# Substitutions in a nanobody designed against a CENP-V/GFA domain-containing protein

The target was a CENP-V/GFA domain-containing protein from Pseudomonadota.

Target sequence: MKRHIGSCSCGEIEFCFENDPINSIFCYCKACQALTGSDKWFGVWVPKDNFNFTKGTPSSYTRKGNSSQNVNYLFCGKCSTAVCAEITAGNFYSVSATALQNNEFQPRMSIYASSAPSWATFPSGLPTFDTLPPGMGG

Starting nanobody sequence: EVQLVESGGGLVQPGRSLTLSCAASGFDIYYYIVGWYRQAPGKQRELVAAIMFDRIKYADSVKGRFTISRDNAKNSIYLQMNSLRPEDTALYYCARTPLFRKGKPDVWGQGTQVTVSS

Here is the predicted structure of the unmutated complex.
Amino acid sequence: MKRHIGSCSCGEIEFCFENDPINSIFCYCKACQALTGSDKWFGVWVPKDNFNFTKGTPSSYTRKGNSSQNVNYLFCGKCSTAVCAEITAGNFYSVSATALQNNEFQPRMSIYASSAPSWATFPSGLPTFDTLPPGMGG
Amino acid sequence: EVQLVESGGGLVQPGRSLTLSCAASGFDIYYYIVGWYRQAPGKQRELVAAIMFDRIKYADSVKGRFTISRDNAKNSIYLQMNSLRPEDTALYYCARTPLFRKGKPDVWGQGTQVTVSS
């Protein structure tokens, strides 16, 4: 029943998703480090059917994920904001938590912690997995 | 050892309610898709309801009548079945499925019979 909205930095790309996300995750993998220029990506996992771009058309870039399935980055071609990544292996979007209007989500776990740079820290009290949680192959 | 154990099945009259329970051991149910399936005589096994993290899915045929719930502290899931109909008669199974993978459940319970008959 809840609608969540967000945008890129310059406002050329807007999006929304409906209802609760699947989960909210810190990912420390090397690809996420490259994407953010930092130690991690904070992703809100949203079923593809609940997500819509409402303004503009993002640029895209495709890489292979750890499962050898495509990961499609969707970003603003004008301001370079990474809006979300399409995770084809799980049929969901990992939406940039900070592209959302209200910063309403908190991380629920850390994944790929073994790939983190030595200066990274992991929030105490969150489950932390070297790669993936047990149900995802970890 | 990974196990799922169902309970709560029985014979009930149409329009009545029944609650099924499924206790899991050997794994943490939060990190798997867990749910209920049923198989009526002569039919294929079908999904009834499932939980993945904080999301719930129901088969259209039971929406509004059945409620799935999860108790992480007891490592258990439940199926509250209201307004039961004869076509709900089936063997009900608890099952787990790995997250975000194509395929079928990898662990099944032995099933509990629900019979809806006057």
């Amino acid at each position: 029943m809840k609608r969540h909205i967000g945008s890129c930095s310059c406002g050329e790309i807007e999006f929304c998703f409906e209802n609760d996300p699947i989960n909210s995750i810190f990912c420390y993998c090397k690809a996420c480090q490259a994407l953010t220029g930092s130690d991690k990506w904070f992703g809100v996992w949203v079923p593809k059917d609940n997500f819509n771009f409402t303004k503009g058309t993002p640029s895209s870039y495709t890489r292979k994920g750890n499962s050898s399935q495509n990961v499609n980055y969707l970003f603003c071609g004008k301001c370079s904001t990474a809006v979300c990544a399409e995770i084809t292996a799980g049929n969901f979007y990992s939406v940039s938590a900070t592209a959302l209007q209200n910063n309403e989500f908190q991380p629920r776990m850390s994944i790929y912690a073994s790939s983190a740079p030595s200066w990274a820290t992991f929030p105490s009290g969150l489950p932390t997995f070297d790669t993936l949680p047990p149900g995802m192959g970890g | 050892e990974v196990q799922l154990v169902e309970s709560g099945g029985g014979l009930v009259q149409p329009g009545r309610s029944l609650t099924l329970s499924c206790a899991a051991s050997g794994f943490d149910i939060y990190y798997y898709i867990v749910g209920w399936y049923r198989q009526a005589p002569g039919k294929q096994r079908e999904l009834v309801a499932a939980i993945m993290f904080d999301r719930i899915k129901y088969a259209d045929s039971v929406k509004g009548r059945f409620t799935i719930s999860r108790d992480n502290a007891k490592n258990s899931i439940y199926l509250q079945m209201n307004s039961l109909r004869p076509e709900d008669t089936a063997l009900y199974y608890c099952a787990r499925t790995p997250l975000f993978r194509k395929g079928k459940p990898d662990v099944w319970g032995q099933g509990t019979q629900v019979t809806v008959s006057s």

Every structure and binding outcome described here was predicted computationally, and none was measured.

## Round 1

Y30Q/F100Q replaced the binder's Tyr30 (CDR1), which hydrogen-bonded to target Asn23 and Arg108, and Phe100 (CDR3), which lay against target Ile22, Trp45, Gly90, Phe92 and Met136. The variant scored far below the starting sequence and could not be placed reliably on the target. Polar glutamine probably suited the hydrophobic surroundings of Phe100 poorly, although either substitution could have been responsible.

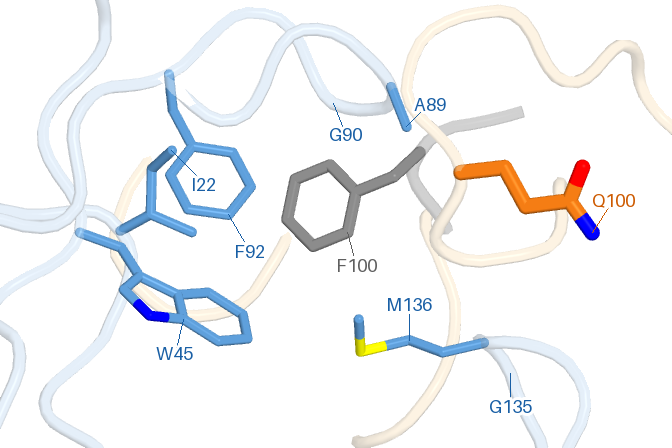
F100Q near target Trp45, Phe92 and Met136, with the old side chain gray, the new one orange and target residues blue. These views use one predicted model apiece and draw its polar contacts as dashes; some don't hold up in repeat predictions, and the text doesn't count them.

## Round 2

Y30F/P98K removed the hydroxyl from binder Tyr30, the partner of target Asn23 and Arg108, and replaced Pro98 (CDR3), which grazed target Gly135. Predicted affinity decreased sharply, leaving the parent sequence unchanged. The binding mode was uncertain, but lost hydrogen bonding or a more flexible, newly charged loop could explain the result.

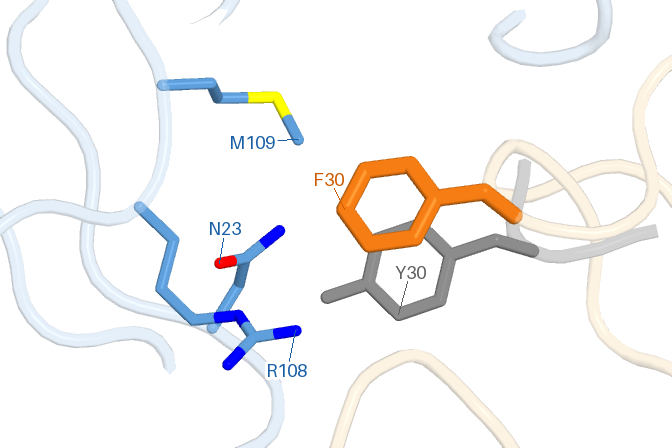
Y30F beside target Asn23, Arg108 and Met109.

## Round 3

M52W/F100T changed binder Met52 (CDR2), which touched target Ile22, and Phe100, which covered the target patch around Trp45 and Phe92. The pair was computed to be strongly unfavorable and was discarded. No dependable complex emerged. Threonine may have been too small and polar for the patch, or tryptophan too bulky for its site.

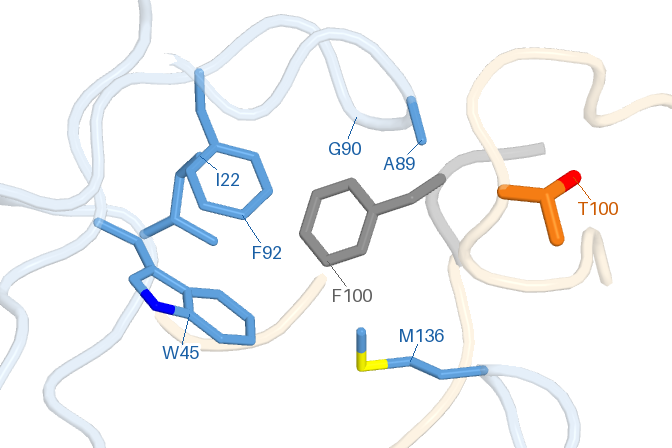
F100T with target Ile22, Trp45, Phe92 and Met136.

## Round 4

L99G/F100L altered adjacent CDR3 residues. Leu99 had contacted target Gly135 and Met136, forming a backbone hydrogen bond with the former, while Phe100 occupied the hydrophobic patch. By the score, the variant was far inferior to the parent sequence, which was retained. Its placement was unresolved, possibly because both substitutions reduced the nonpolar surface available for burial.

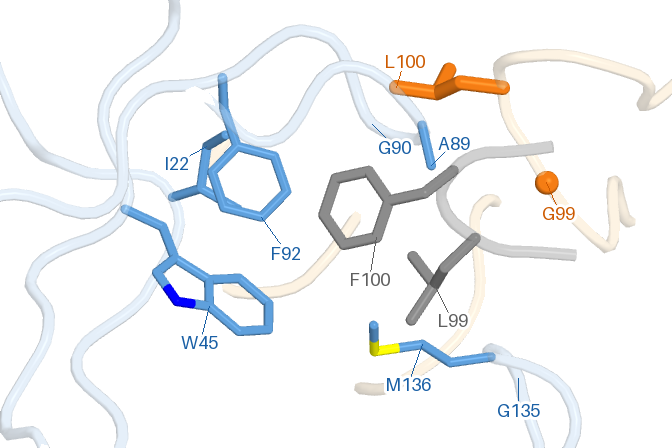
L99G/F100L among target Trp45, Phe92, Gly135 and Met136.

## Round 5

Y31R/L99D introduced charges at binder Tyr31 (CDR1), which rested on target Met109, Phe129 and Pro133, and Leu99, which met target Gly135 and Met136. A large decrease in predicted affinity ruled out the pair. No credible arrangement was found, perhaps reflecting the cost of stripping water from charged groups at nonpolar surfaces.

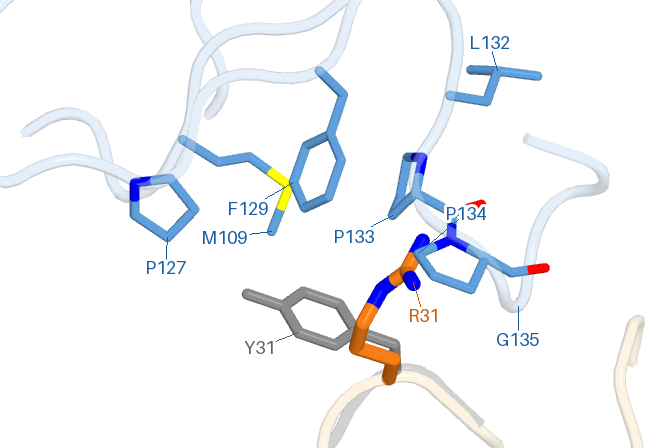
Y31R near target Met109, Phe129 and Pro133.

## Round 6

F53Y/R55Y placed two tyrosines in CDR2. Phe53 had touched target Ile22, Asn23 and Met109, while Arg55 hydrogen-bonded to the backbone of target Asp20 and lay along Pro21, Ile22 and Pro47. The variant scored above the parent sequence and replaced it.

Tyr53 kept the phenylalanine's contacts and added target Met136, and Tyr55 retained target Ile22 and Pro47. Binder Asp54 gained a backbone hydrogen bond with target Ile22, Tyr31 exchanged target Met109 for Pro134, and Tyr30 lost its bond to target Asn23. An uncharged ring may have suited the target's Ile22/Pro47 surface better than arginine, but neither substitution was tested alone.

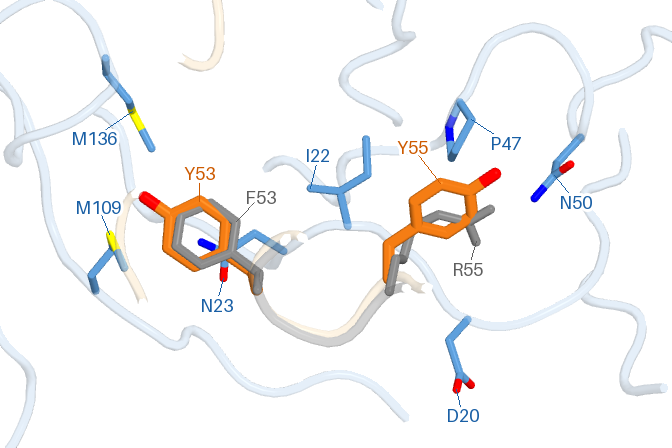
F53Y/R55Y with target Ile22, Asn23, Pro47, Met109 and Met136.

## Round 7

D54S/P98S replaced binder Asp54, which formed a salt bridge with target Arg108 and a backbone hydrogen bond with Ile22, and Pro98, which skimmed target Gly135. The variant was inferior by the score and was not kept. Ser54 bonded instead to the backbone of target Pro21, Ser98 settled against target Gly135, and Leu99 reached target Phe92. Losing the salt bridge plausibly outweighed these gains.

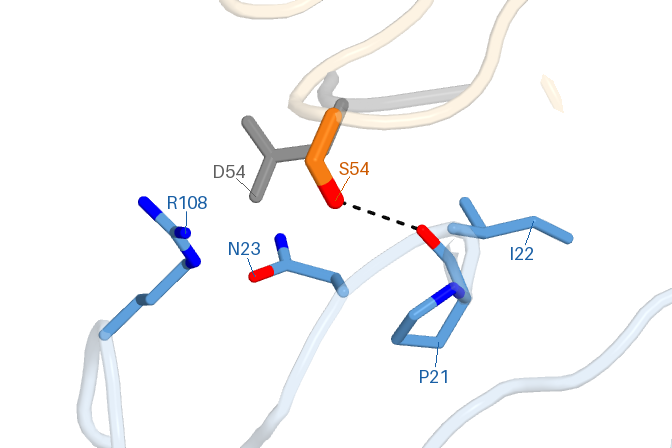
D54S beside target Pro21, Ile22 and Arg108.

## Round 8

Y32R/K102D changed Tyr32 (CDR1), which lay over target Pro134 and Gly135, and Lys102 (CDR3), in marginal contact with target Ala89 and Asn91. The result scored far below the parent sequence and was dropped. Its orientation was indeterminate. Removal of an aromatic ring from the target proline may have mattered, as may the charge reversal.

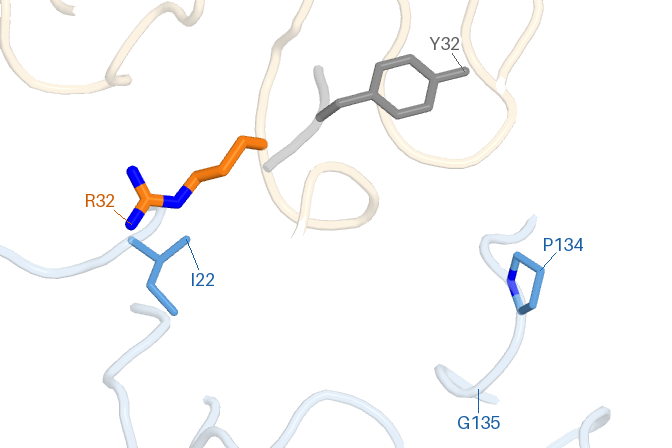
Y32R near target Pro134 and Gly135.

## Round 9

M52L/Y53F exchanged binder Met52, a neighbor of target Ile22, and reverted Tyr53, which contacted target Ile22, Asn23, Met109 and Met136. Predicted affinity decreased greatly, so the parent sequence stood. No trustworthy contacts were available to explain this. Because phenylalanine had been accommodated in the starting design, branched leucine may have fitted poorly, though the missing hydroxyl could also have contributed.

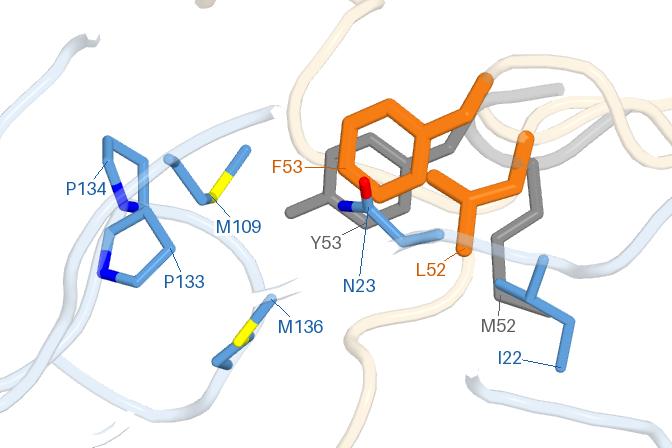
M52L/Y53F with target Ile22, Asn23, Met109 and Met136.

## Round 10

Y31F/Y55E altered binder Tyr31, then against target Phe129, Pro133 and Pro134, and Tyr55, against target Ile22 and Pro47. Computed to be highly unfavorable, the pair was set aside. The complex was poorly defined. Glutamate on a nonpolar surface seemed the likelier cause, but a role for the Tyr31 hydroxyl was not excluded.

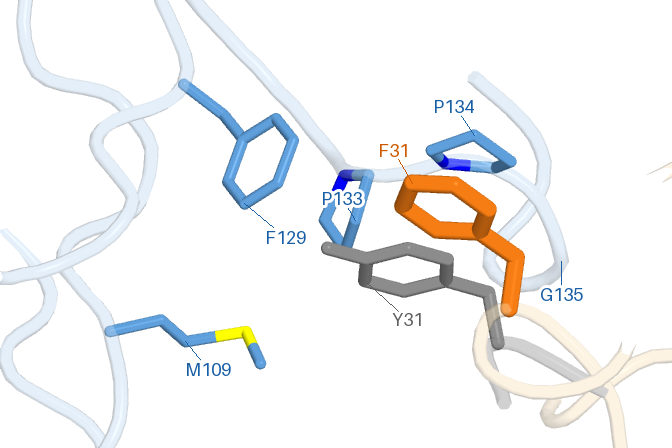
Y31F beside target Phe129, Pro133 and Pro134.

## Round 11

Y31L/K102L put leucine in place of binder Tyr31, which met target Phe129, Pro133 and Pro134, and Lys102, which brushed target Ala89 and Asn91. This variant was markedly inferior by the score and was rejected. It had no convincing binding mode, suggesting that hydrophobicity alone might not replace the flat ring, although K102L confounded that reading.

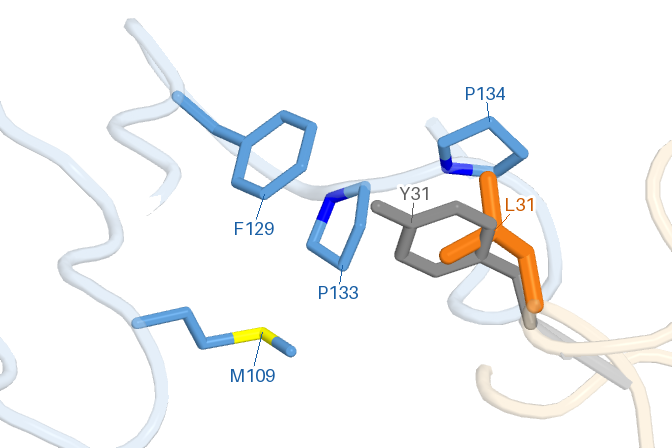
Y31L near target Phe129, Pro133 and Pro134.

## Round 12

P98S/K102A changed two peripheral CDR3 residues: Pro98 lightly touched target Gly135, and Lys102 lightly touched target Ala89 and Asn91. Predicted affinity increased, and the variant became the parent sequence.

Ser98 only grazed target Gly135, Met136 and Gly137, and Ala102 made no persistent contact. Between them, however, Leu99 gained target Phe92, and Phe100 formed a backbone hydrogen bond with target Met136. Binder Met52 lost its contact with target Ile22, and Asp54 its backbone bond to that residue. The benefit was probably indirect, through an adjustment of CDR3. P98S had also appeared in the unfavorable pair of round 7, so it could not be credited alone.

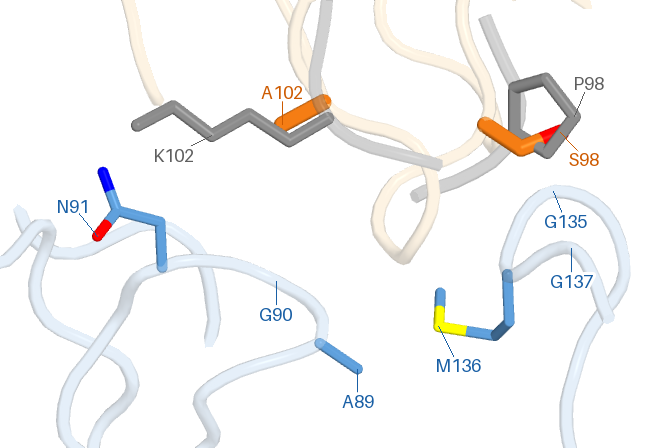
P98S/K102A with target Ala89, Asn91, Gly135 and Met136.

## Round 13

Y53N/S98T replaced binder Tyr53, which rested against target Ile22, Asn23 and Met109, and Ser98, at the edge of target Gly135 to Gly137. The variant scored below the parent sequence and was not carried forward.

Asn53 hydrogen-bonded to target Asn23, Arg108 and the Ile22 backbone, and binder Tyr31, Met52 and Asp54 also gained contacts. Thr98 engaged target Met136, which lost its contact with Leu99 and its backbone bond with Phe100. The added polar interactions apparently did not compensate for the missing ring or the altered CDR3 contacts.

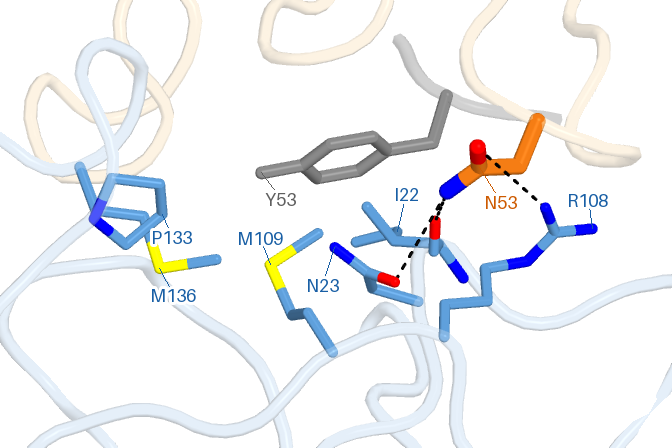
Y53N among target Ile22, Asn23, Arg108 and Met109.

## Round 14

Y31V/F100N changed binder Tyr31, adjoining target Phe129, Pro133 and Pro134, and Phe100, which contacted target Ala89, Phe92 and Met136. Predicted affinity decreased steeply, and the parent sequence was kept. The variant could not be positioned with confidence. As with earlier replacements at both sites, smaller side chains may have left nonpolar target surface uncovered.

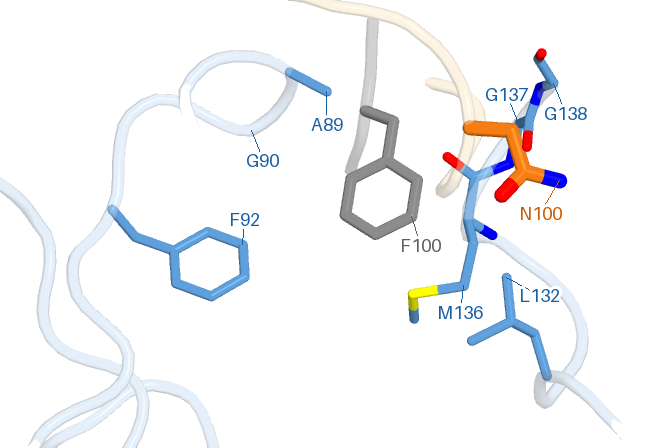
F100N near target Ala89, Phe92 and Met136.

## Round 15

Y32T/Y53V introduced β-branched residues at binder Tyr32, which covered target Pro134 and Gly135, and Tyr53, which touched target Ile22, Asn23 and Met109. The combination was computed to be very unfavorable and was not adopted. Its geometry remained uncertain, but the short side chains probably could not span the same surfaces.

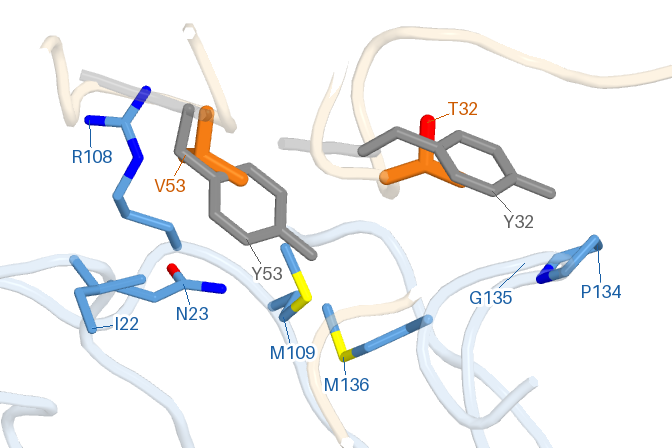
Y32T/Y53V with target Ile22, Asn23, Met109, Pro134 and Gly135.

## Round 16

Y31R/Y53D substituted binder Tyr31, next to target Phe129, Pro133 and Pro134, and Tyr53, next to target Ile22, Asn23 and Met109. Scoring far below the parent sequence, the variant was discarded. No reliable interface was obtained, consistent with charged groups being poor replacements for rings at these largely nonpolar sites.

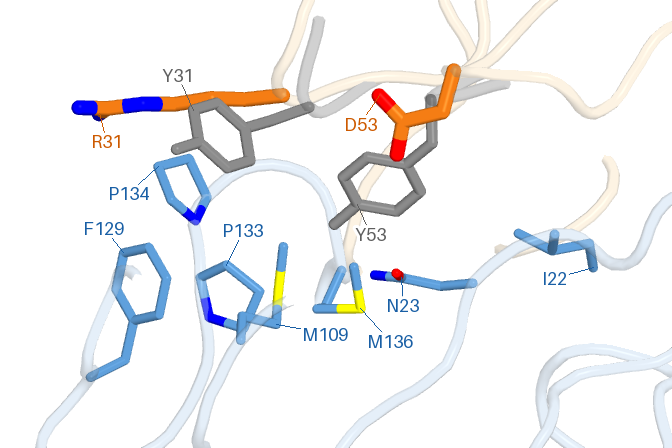
Y31R/Y53D near target Ile22, Met109, Phe129 and Pro133.

## Final design and target preferences

The best design came from round 12 and carried F53Y/R55Y/P98S/K102A. It was far superior to the starting sequence by the score, and its interface was predicted with moderate confidence.

Final sequence: EVQLVESGGGLVQPGRSLTLSCAASGFDIYYYIVGWYRQAPGKQRELVAAIMYDYIKYADSVKGRFTISRDNAKNSIYLQMNSLRPEDTALYYCARTSLFRAGKPDVWGQGTQVTVSS

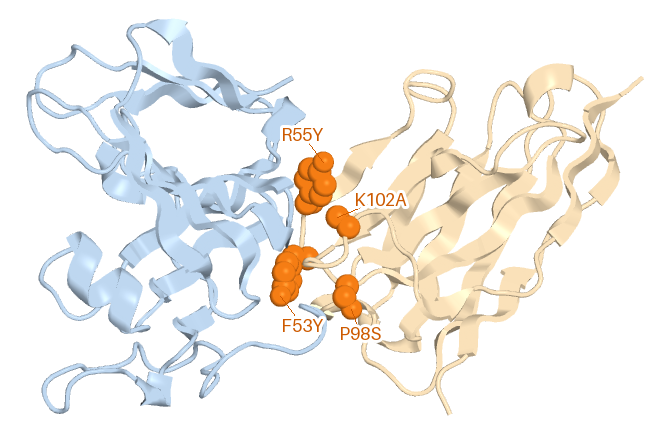
The final complex, with the target pale blue, the binder pale orange and side chains differing from the start shown as orange spheres.

The predictions favored a largely aromatic binding surface, although paired substitutions left each position's contribution an inference. In CDR1, Tyr31 and Tyr32 together covered target Phe129 and Pro133 to Gly135. In CDR2, Tyr53 met target Ile22, Asn23 and Met109, and Tyr55 met target Pro21, Ile22 and Pro47. In CDR3, the large hydrophobic pair Leu99 and Phe100 engaged target Trp45, Ala89, Phe92 and Met136, with backbone hydrogen bonds to Gly135 and Met136.

Target Arg108 was served by polar partners, an acidic residue at binder position 54 and a hydrogen-bonding tyrosine at 30. Small residues were favored in combination at binder positions 98 and 102, and methionine was best left at 52. The predictions argued against shrinking the aromatic residues, placing charges on the target's nonpolar patches, or trading ring contacts for additional hydrogen bonds.